The starting design was a 122-residue nanobody set against serine acetyltransferase, an enzyme of cysteine biosynthesis. It met the target with its framework as well as its three CDR loops.

Target sequence: MTFQVDIHPAAKIGRGIMLDHATGIVVGETAVIENDVSILQSVTLGGTGKSGGDRHPKIREGVMIGAGAKILGNIEVGRGAKIGAGSVVLQPVPPHTTAAGVPARIVGKPDSDKPSMDMDQHFKRY

Starting design: QVQLQESGGGSVQAGGSLTLSCAASGYTYDNHVNGWFRQAPGKENEGVAAIASKSGSTTYADSVKGRFTISRDNAKDTVYLRMNSLKPEDTAIYYCASIPLNVGFYDSDVYWGQGTQVTVSS

Backbone model:
């Protein structure tokens, strides 16, 4: 199996990162992924605009990002947040909340403080 | 590929209104999200509003809720941002974006317009 993962070498990546089914994952130049984040397939942490600068998402500790989610811009996804599969996230996500939808809205709170550390990989269907 | 062209920017007094347009041409995705983003001088880009092409579902930044309205004319492949009650802090270059959904290889691409300037005077 050939993994299609494009992580810019300047991205700041913490420890304990899980890339589950890690195909189609894109992480931009100024992205930050803190410790214990879980990212499923086809997730994009993308920039906004044409010029340089700090323009990519900031993924705080313990976040879980569902398959096919696109998170764009210099926005914070707060500690322990959960991003629903296929969501398009264009606004900051508060800590310990779930964002889902196209475009994404806050839809609730996850069952645990660090969803990415949950051994159950079943993502809440929305 | 998708080509996006913004129009409708300009100068207006605080409290005024403007409507921005974003016309899409070339290959367009059947299922996508259109968004408006803005960048003020010395500030980072921020998402302003977004609309899903199929469902019509929308979201807005807190700073523009109640003042801005995003809409889409599917027949014209054109997205609009109606901006009312404009404030000096709304001064920025506004960019439209097209965010394709579920399109296989290369589905990570986001397509951007060239931007249109909005200036709001006190």
């Amino acid at each position: 199996m050939t993994f299609q993962v494009d992580i810019h070498p300047a991205a700041k990546i913490g420890r304990g990162i899980m890339l589950d089914h890690a195909t189609g994952i894109v992480v931009g130049e100024t992205a930050v992924i803190e410790n214990d984040v879980s990212i499923l397939q086809s997730v994009t942490l993308g920039g906004t605009g044409k010029s340089g600068g700090d323009r990519h998402p900031k993924i705080r500790e313990g976040v879980m990002i569902g398959a096919g989610a696109k998170i764009l811009g210099n926005i914070e996804v707060g500690r322990g947040a959960k991003i629903g599969a296929g969501s398009v996230v264009l606004q900051p996500v508060p800590p310990h909340t779930t964002a889902a939808g196209v475009p994404a809205r806050i839809v609730g709170k996850p069952d645990s403080d660090k969803p990415s550390m949950d051994m159950d990989q079943h993502f809440k269907r929305y | 590929q998708v080509q996006l062209q913004e129009s409708g920017g300009g100068s207006v007094q605080a409290g005024g209104s403007l409507t921005l347009s974003c016309a899409a041409s070339g290959y367009t995705y059947d299922n996508h999200v259109n968004g408006w983003f803005r960048q003020a001088p010395g500030k980072e880009n921020e998402g302003v509003a977004a609309i899903a092409s199929k469902s019509g579902s929308t979201t807005y930044a807190d700073s523009v809720k109640g003042r801005f309205t995003i809409s889409r004319d599917n027949a014209k492949d054109t997205v609009y941002l109606r901006m009312n009650s404009l404030k000096p802090e709304d001064t920025a270059i506004y960019y439209c974006a097209s965010i394709p959904l579920n399109v296989g290889f290369y589905d990570s691409d986001v397509y951007w317009g060239q931007g249109t300037q909005v200036t709001v005077s006190s």

With each chain numbered sequentially, framework residues F37, N45 and W112 gathered around target T48. Binder V33, I99 and V110 covered a hydrophobic patch formed by target L72, V88 and L90, while CDR2 lay along target V102, P103 and R105. All structures and binding outcomes described here were predicted by computation and have no experimental support. Each candidate was made from the best design so far, called the template, and compared with it.

The mutation D107E, in CDR3, seemed to enhance predicted affinity. The aspartate had made no lasting contact, whereas the glutamate lay against target G46 and H56 and formed hydrogen bonds to H56 and the backbone of target G47. Its extra methylene probably brought the carboxylate within reach. Binder F105 also settled onto target T44 and L72, and this candidate became the template.

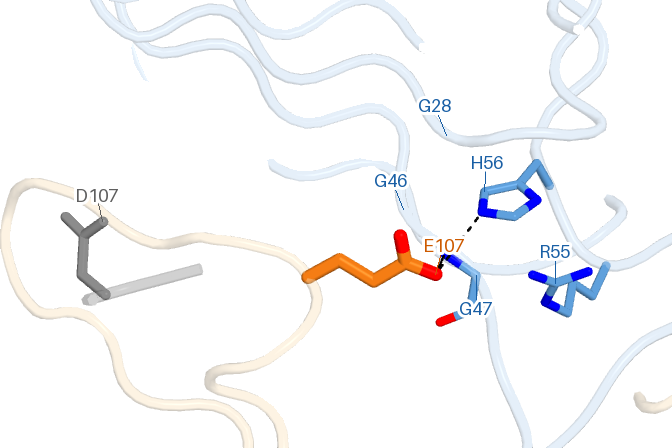
D107E is shown with the old binder laid onto the new pose, the old side chain gray, the new one orange, and target G28, G46, G47, R55 and H56 blue. Dashes in these pictures mark polar contacts in a single prediction; the text goes by what most predictions agree on, which may be fewer bonds.

The V103E variant was expected to bind on par with the template. Neither valine nor glutamate engaged the target steadily from this CDR3 position, which may be why the added charge mattered little. The template was unchanged.

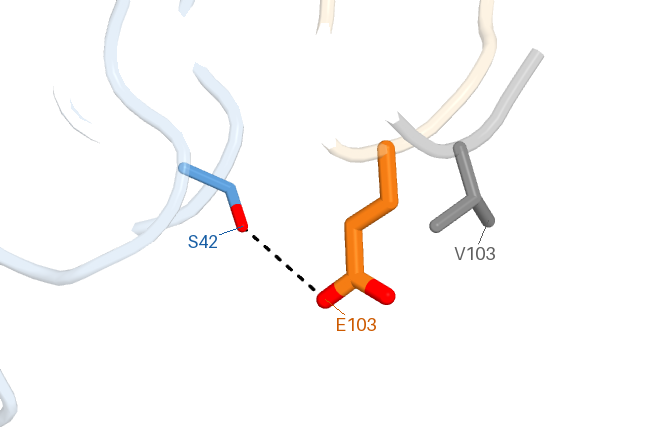
V103E is shown beside target S42.

For this binder, A50G was predicted to hinder binding severely. The alanine in CDR2 had rested on target P103, but glycine only grazed target L90 and P103, and binder Y106 lost its contact with target V26. Removing the methyl group probably loosened a close fit and made the backbone more flexible.

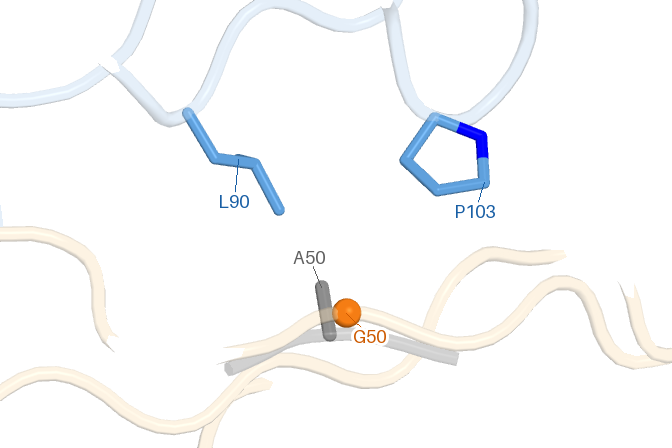
A50G is shown with target L90 and P103.

Modelled binding by the S57Y variant trailed that of the template. The CDR2 serine had brushed target V102, P103 and R105. Tyrosine lay more fully against R105, but binder E107 no longer packed against target H56. The bulky ring may have gained its contact by disturbing the fit elsewhere.

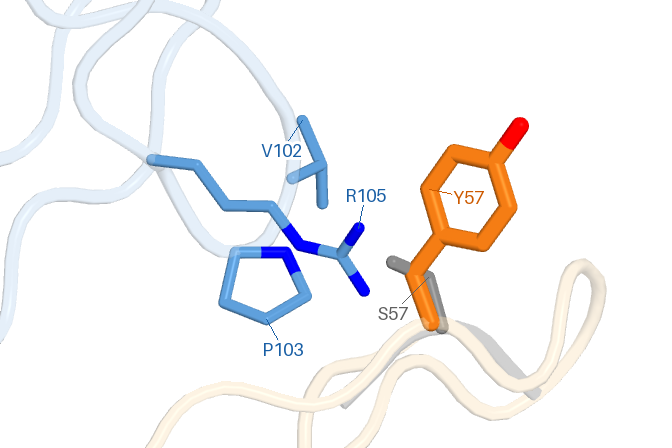
S57Y is shown with target V102, P103 and R105.

It appeared that G104P left computed affinity for the target higher. Glycine had had no steady partner, while proline sat against target G24. Binder V103 gained contact with target S42, and binder E107 gained packing against target G47 while losing it against H56. Proline restricts the backbone, so it may have steadied CDR3 as well as adding surface. The mutation was carried forward.

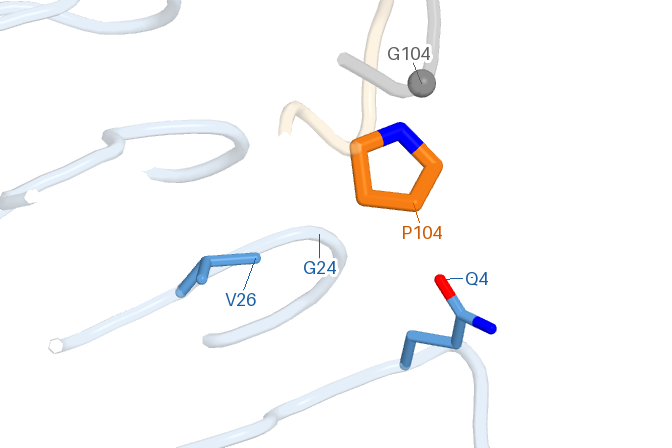
G104P is shown with target Q4, G24 and V26.

Carrying Y106S, the nanobody was predicted to be a weaker binder than the template. The tyrosine had covered target D6 and V26, whereas serine scarcely reached V26. Binder N45 gained contact with target T48, but binder Y95, N102 and V103 lost their respective contacts with target K50, K70 and S42. Serine was probably too small to stand in for the ring.

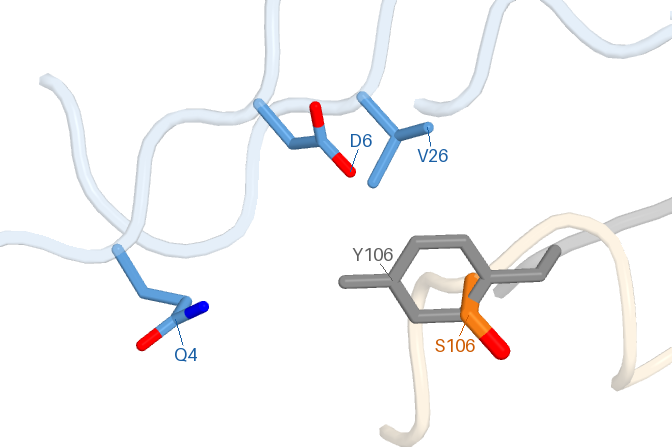
Y106S is shown with target Q4, D6 and V26.

V33A, in CDR1, seemed to diminish predicted affinity sharply. In the template, the valine had only lightly touched target V88, L90, V102 and P103. The alanine variant could not be placed reliably on the target, so there were no new contacts to interpret. Valine may have filled space or supported nearby loops, but its light contacts alone did not explain so large a loss.

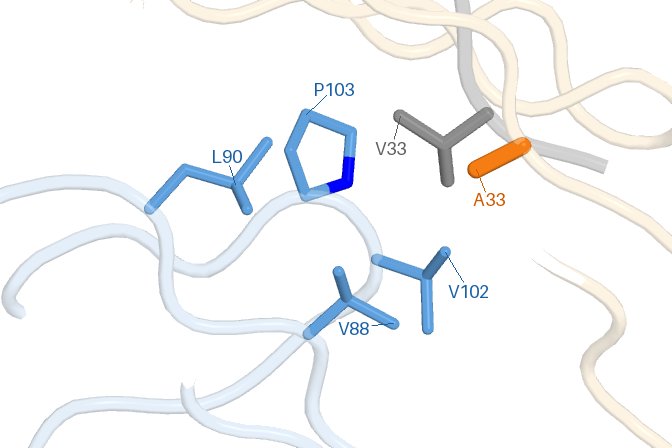
V33A is shown with target V88, L90, V102 and P103.

The candidate combining I99V and P100L was expected to bind far more weakly than the template. Isoleucine had spanned target L72 and L90, and the shorter valine kept only L72. Proline had grazed target K70, while leucine found no steady partner. Further along CDR3, L101, N102 and V103 lost their respective contacts with target V102, K70 and S42. Reduced hydrophobic cover and a looser loop were both plausible causes, and the pairing left them unresolved.

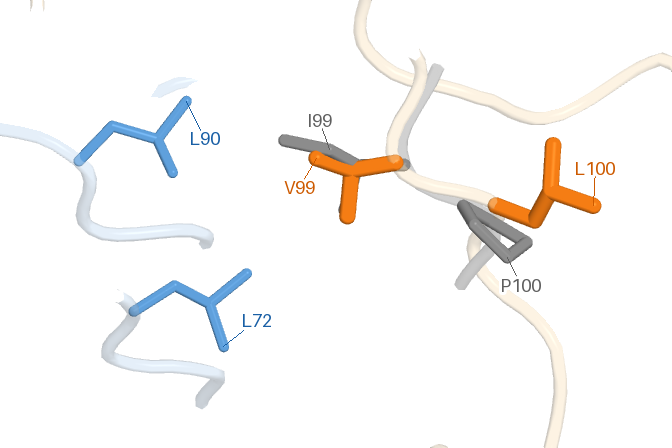
I99V and P100L are shown with target L72 and L90.

For this binder, P104N hindered modelled binding. Asparagine gave up the proline's contact with target G24 and made no steady one of its own. Binder V103 also left target S42, and binder E107 lost its packing against target G47. The contacts that had arrived with the proline thus departed with it.

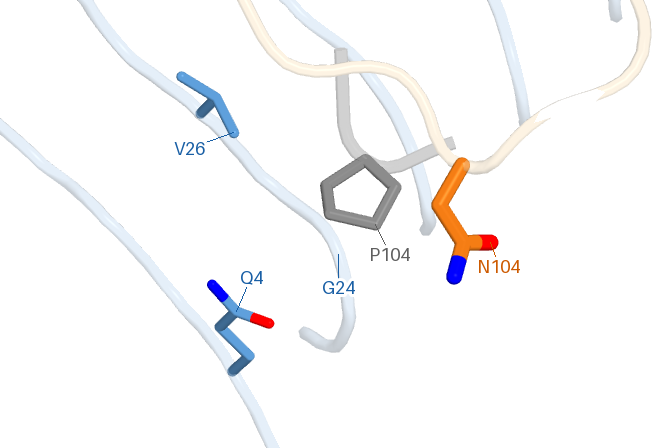
P104N is shown with target Q4, G24 and V26.

Predicted binding by the candidate with T59D and F105Q fell far behind that of the template. Aspartate stayed on target P103 but lost the threonine's hydrogen bond to the backbone of target A104. The phenylalanine had lain across target T44, K70 and L72, with a hydrogen bond from its backbone to T44. Glutamine instead touched target G24 and hydrogen-bonded to its backbone and to T44. Binder A52 replaced L101 against target V102, and the contacts of binder N102 and V103 with target K70 and S42 were lost. Polar bonds may have been poor compensation for aromatic packing, although neither mutation was tested alone.

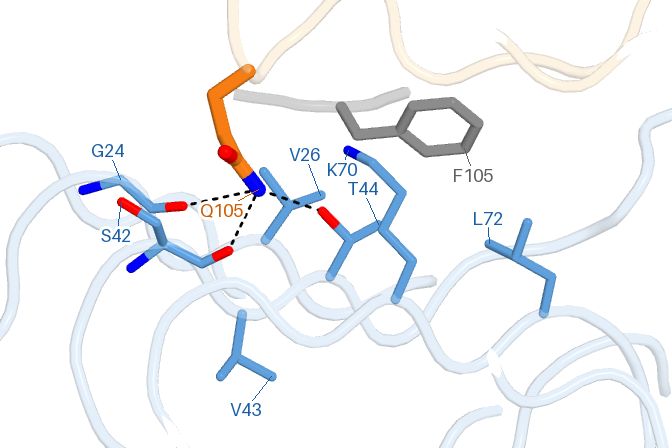
F105Q is shown with target G24, V26, S42, V43, T44, K70 and L72.

It appeared that Y106V left computed affinity much lower. Valine held neither target D6 nor V26. The backbone hydrogen bonds from binder N102 and F105 to target K70 and T44 disappeared, as did the contact of binder V103 with target S42. Together with the serine result, this suggested that the position needed the reach of the ring, and that hydrophobicity alone was insufficient.

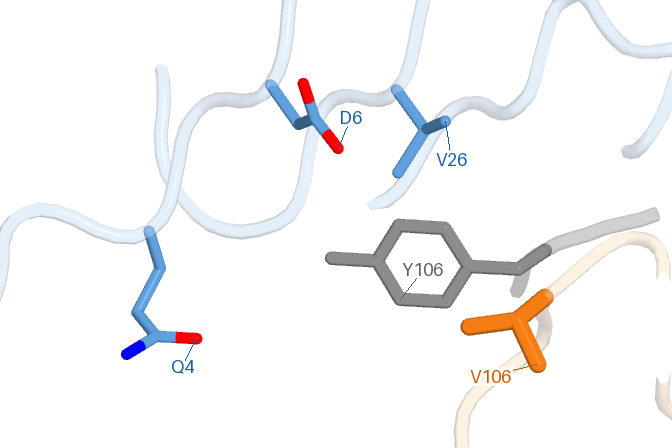
Y106V is shown with target Q4, D6 and V26.

With V110N, the nanobody was modelled as a weaker binder than the template. Valine had by now only skimmed target T48, and asparagine made no lasting contact. Binder I99 and E107 gained packing against target V88 and H56, respectively, but binder N102 and F105 lost their backbone hydrogen bonds to the target, and binder V103 left target S42. The effect was probably indirect, with the polar side chain unsettling CDR3.

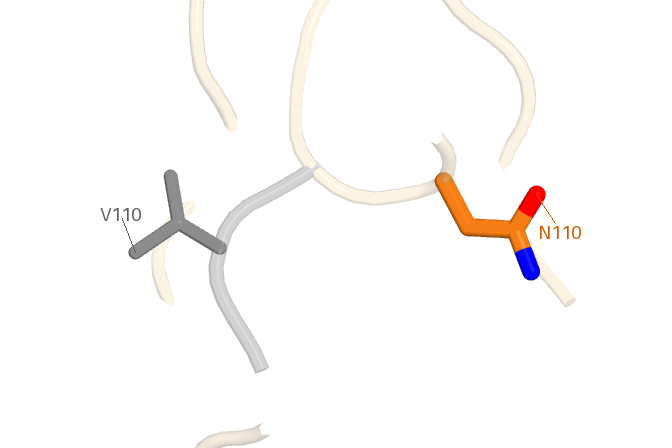
V110N is shown with the old binder laid onto the new pose and no target residue near enough to draw.

P104A seemed to diminish predicted affinity. Alanine did not keep the contact with target G24, and binder N102, V103 and F105 lost the same interactions as in the preceding candidate. Since neither a polar nor a small nonpolar replacement matched proline, its ring and constrained backbone were the likely advantage.

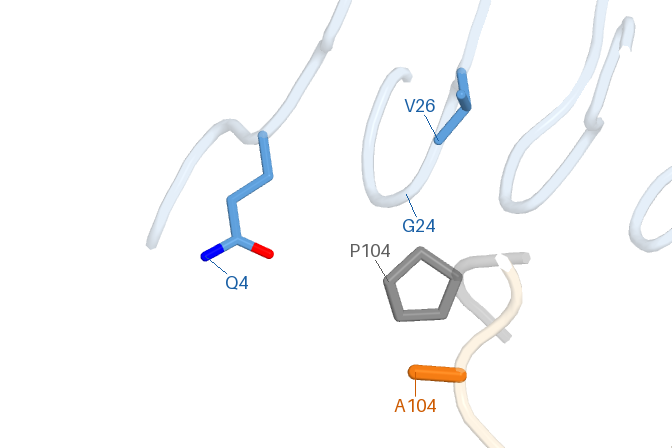
P104A is shown with target Q4, G24 and V26.

The candidate pairing T59S with V103E was expected to bind more strongly than the template. Serine remained on target P103 and exchanged the hydrogen bond to the backbone of target A104 for one to target Q91. Glutamate rested on target S42 as valine had, and binder E107 gained packing against target G46. V103E had been neutral on its own, but that was before G104P brought this position into contact, so neither mutation could take sole credit. Both entered the template.

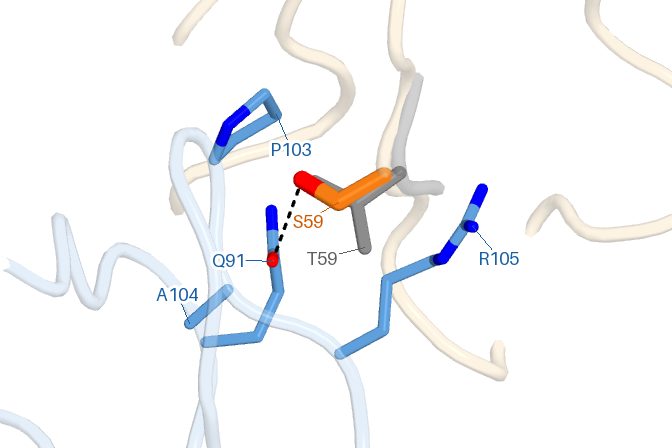
T59S is shown with target Q91, P103, A104 and R105.

For this binder, P100S together with Y106A was predicted to hinder binding. Serine lost the proline's glancing contact with target K70, and alanine lost the tyrosine's hold on target V26. Binder E103 gained a salt bridge to target K70, and binder V110 met target T48, but binder V33, F37 and E44 lost packing against target V88, L90 and N74, respectively. The result agreed with the other replacements of Y106, though P100S may have contributed.

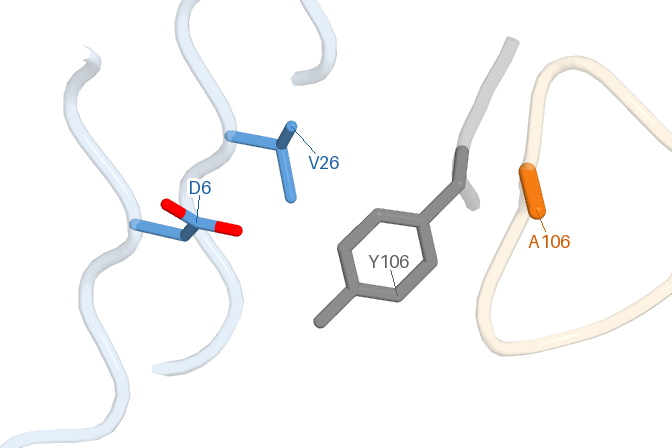
Y106A is shown with target D6 and V26.

Computed binding by the V110I variant surpassed that of the template. Valine had had no steady contact in that design, while isoleucine just reached target G47 and L72. Binder S59 lost its hydrogen bond to target Q91. These small changes did not readily explain the gain, although a preference for hydrophobic bulk would also fit the asparagine result. The mutation was kept.

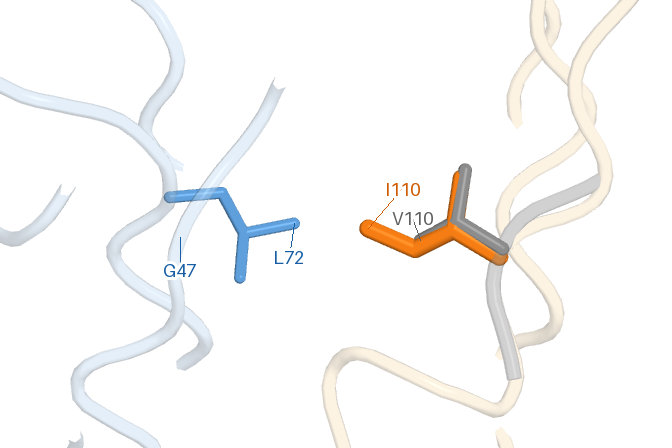
V110I is shown with target G47 and L72.

It appeared that S59L left predicted affinity lower. Leucine retained the serine's contact with target P103 and added target Q91, which also formed a hydrogen bond with the backbone of binder Y60. However, binder V33, F37 and N45 lost packing against target V88, L90 and T48, respectively. The larger side chain may have shifted the binder away from those surfaces.

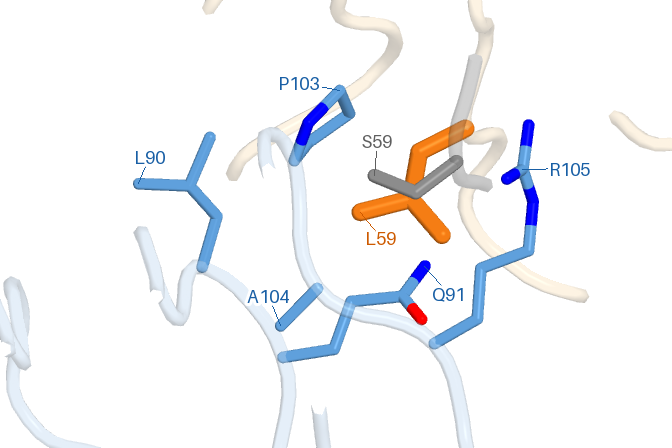
S59L is shown with target L90, Q91, P103, A104 and R105.

The best design overall was the V110I candidate, which also carried T59S, V103E, G104P and D107E. It was predicted to bind far better than the starting design, and its interface was modelled with confidence.

Final design: QVQLQESGGGSVQAGGSLTLSCAASGYTYDNHVNGWFRQAPGKENEGVAAIASKSGSTSYADSVKGRFTISRDNAKDTVYLRMNSLKPEDTAIYYCASIPLNEPFYESDIYWGQGTQVTVSS

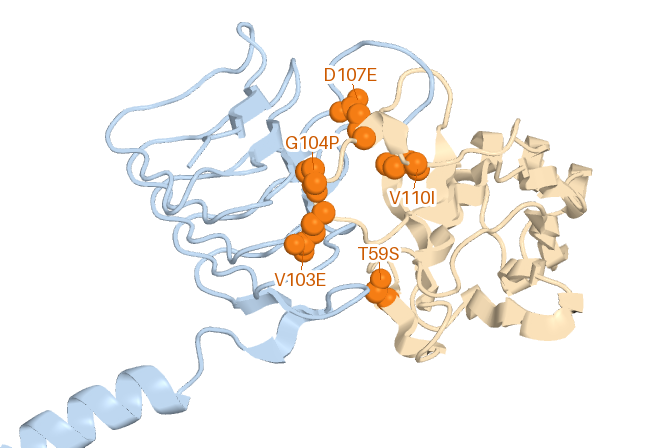
The whole final complex is shown with the target pale blue, the binder pale orange and the side chains that differ from the start as orange spheres.

Against this target, the predictions favored a CDR3 that combined a constrained backbone with broad nonpolar contact. Binder I99 covered target L72 and L90, and proline at 104 met target G24. Aromatic rings at 105 and 106 lay on the target's strands, the former on T44, K70 and L72 and the latter on V26. The main polar anchors in this loop were the backbones of N102 and F105, and a glutamate at 107 long enough to reach target G47 and H56. Isoleucine was preferred at binder position 110, while 103 accepted valine or glutamate.

Outside CDR3, the favored binder kept valine at 33 beside target V88, alanine at 50 and a small hydroxyl side chain at 59 against target P103, and framework F37, N45 and W112 around target T48. The predictions disfavored trimming binder positions 33, 50 or 106, replacing the proline at 104, making 110 polar, or adding bulk at 57 or 59, where a new local contact came with the loss of established ones elsewhere.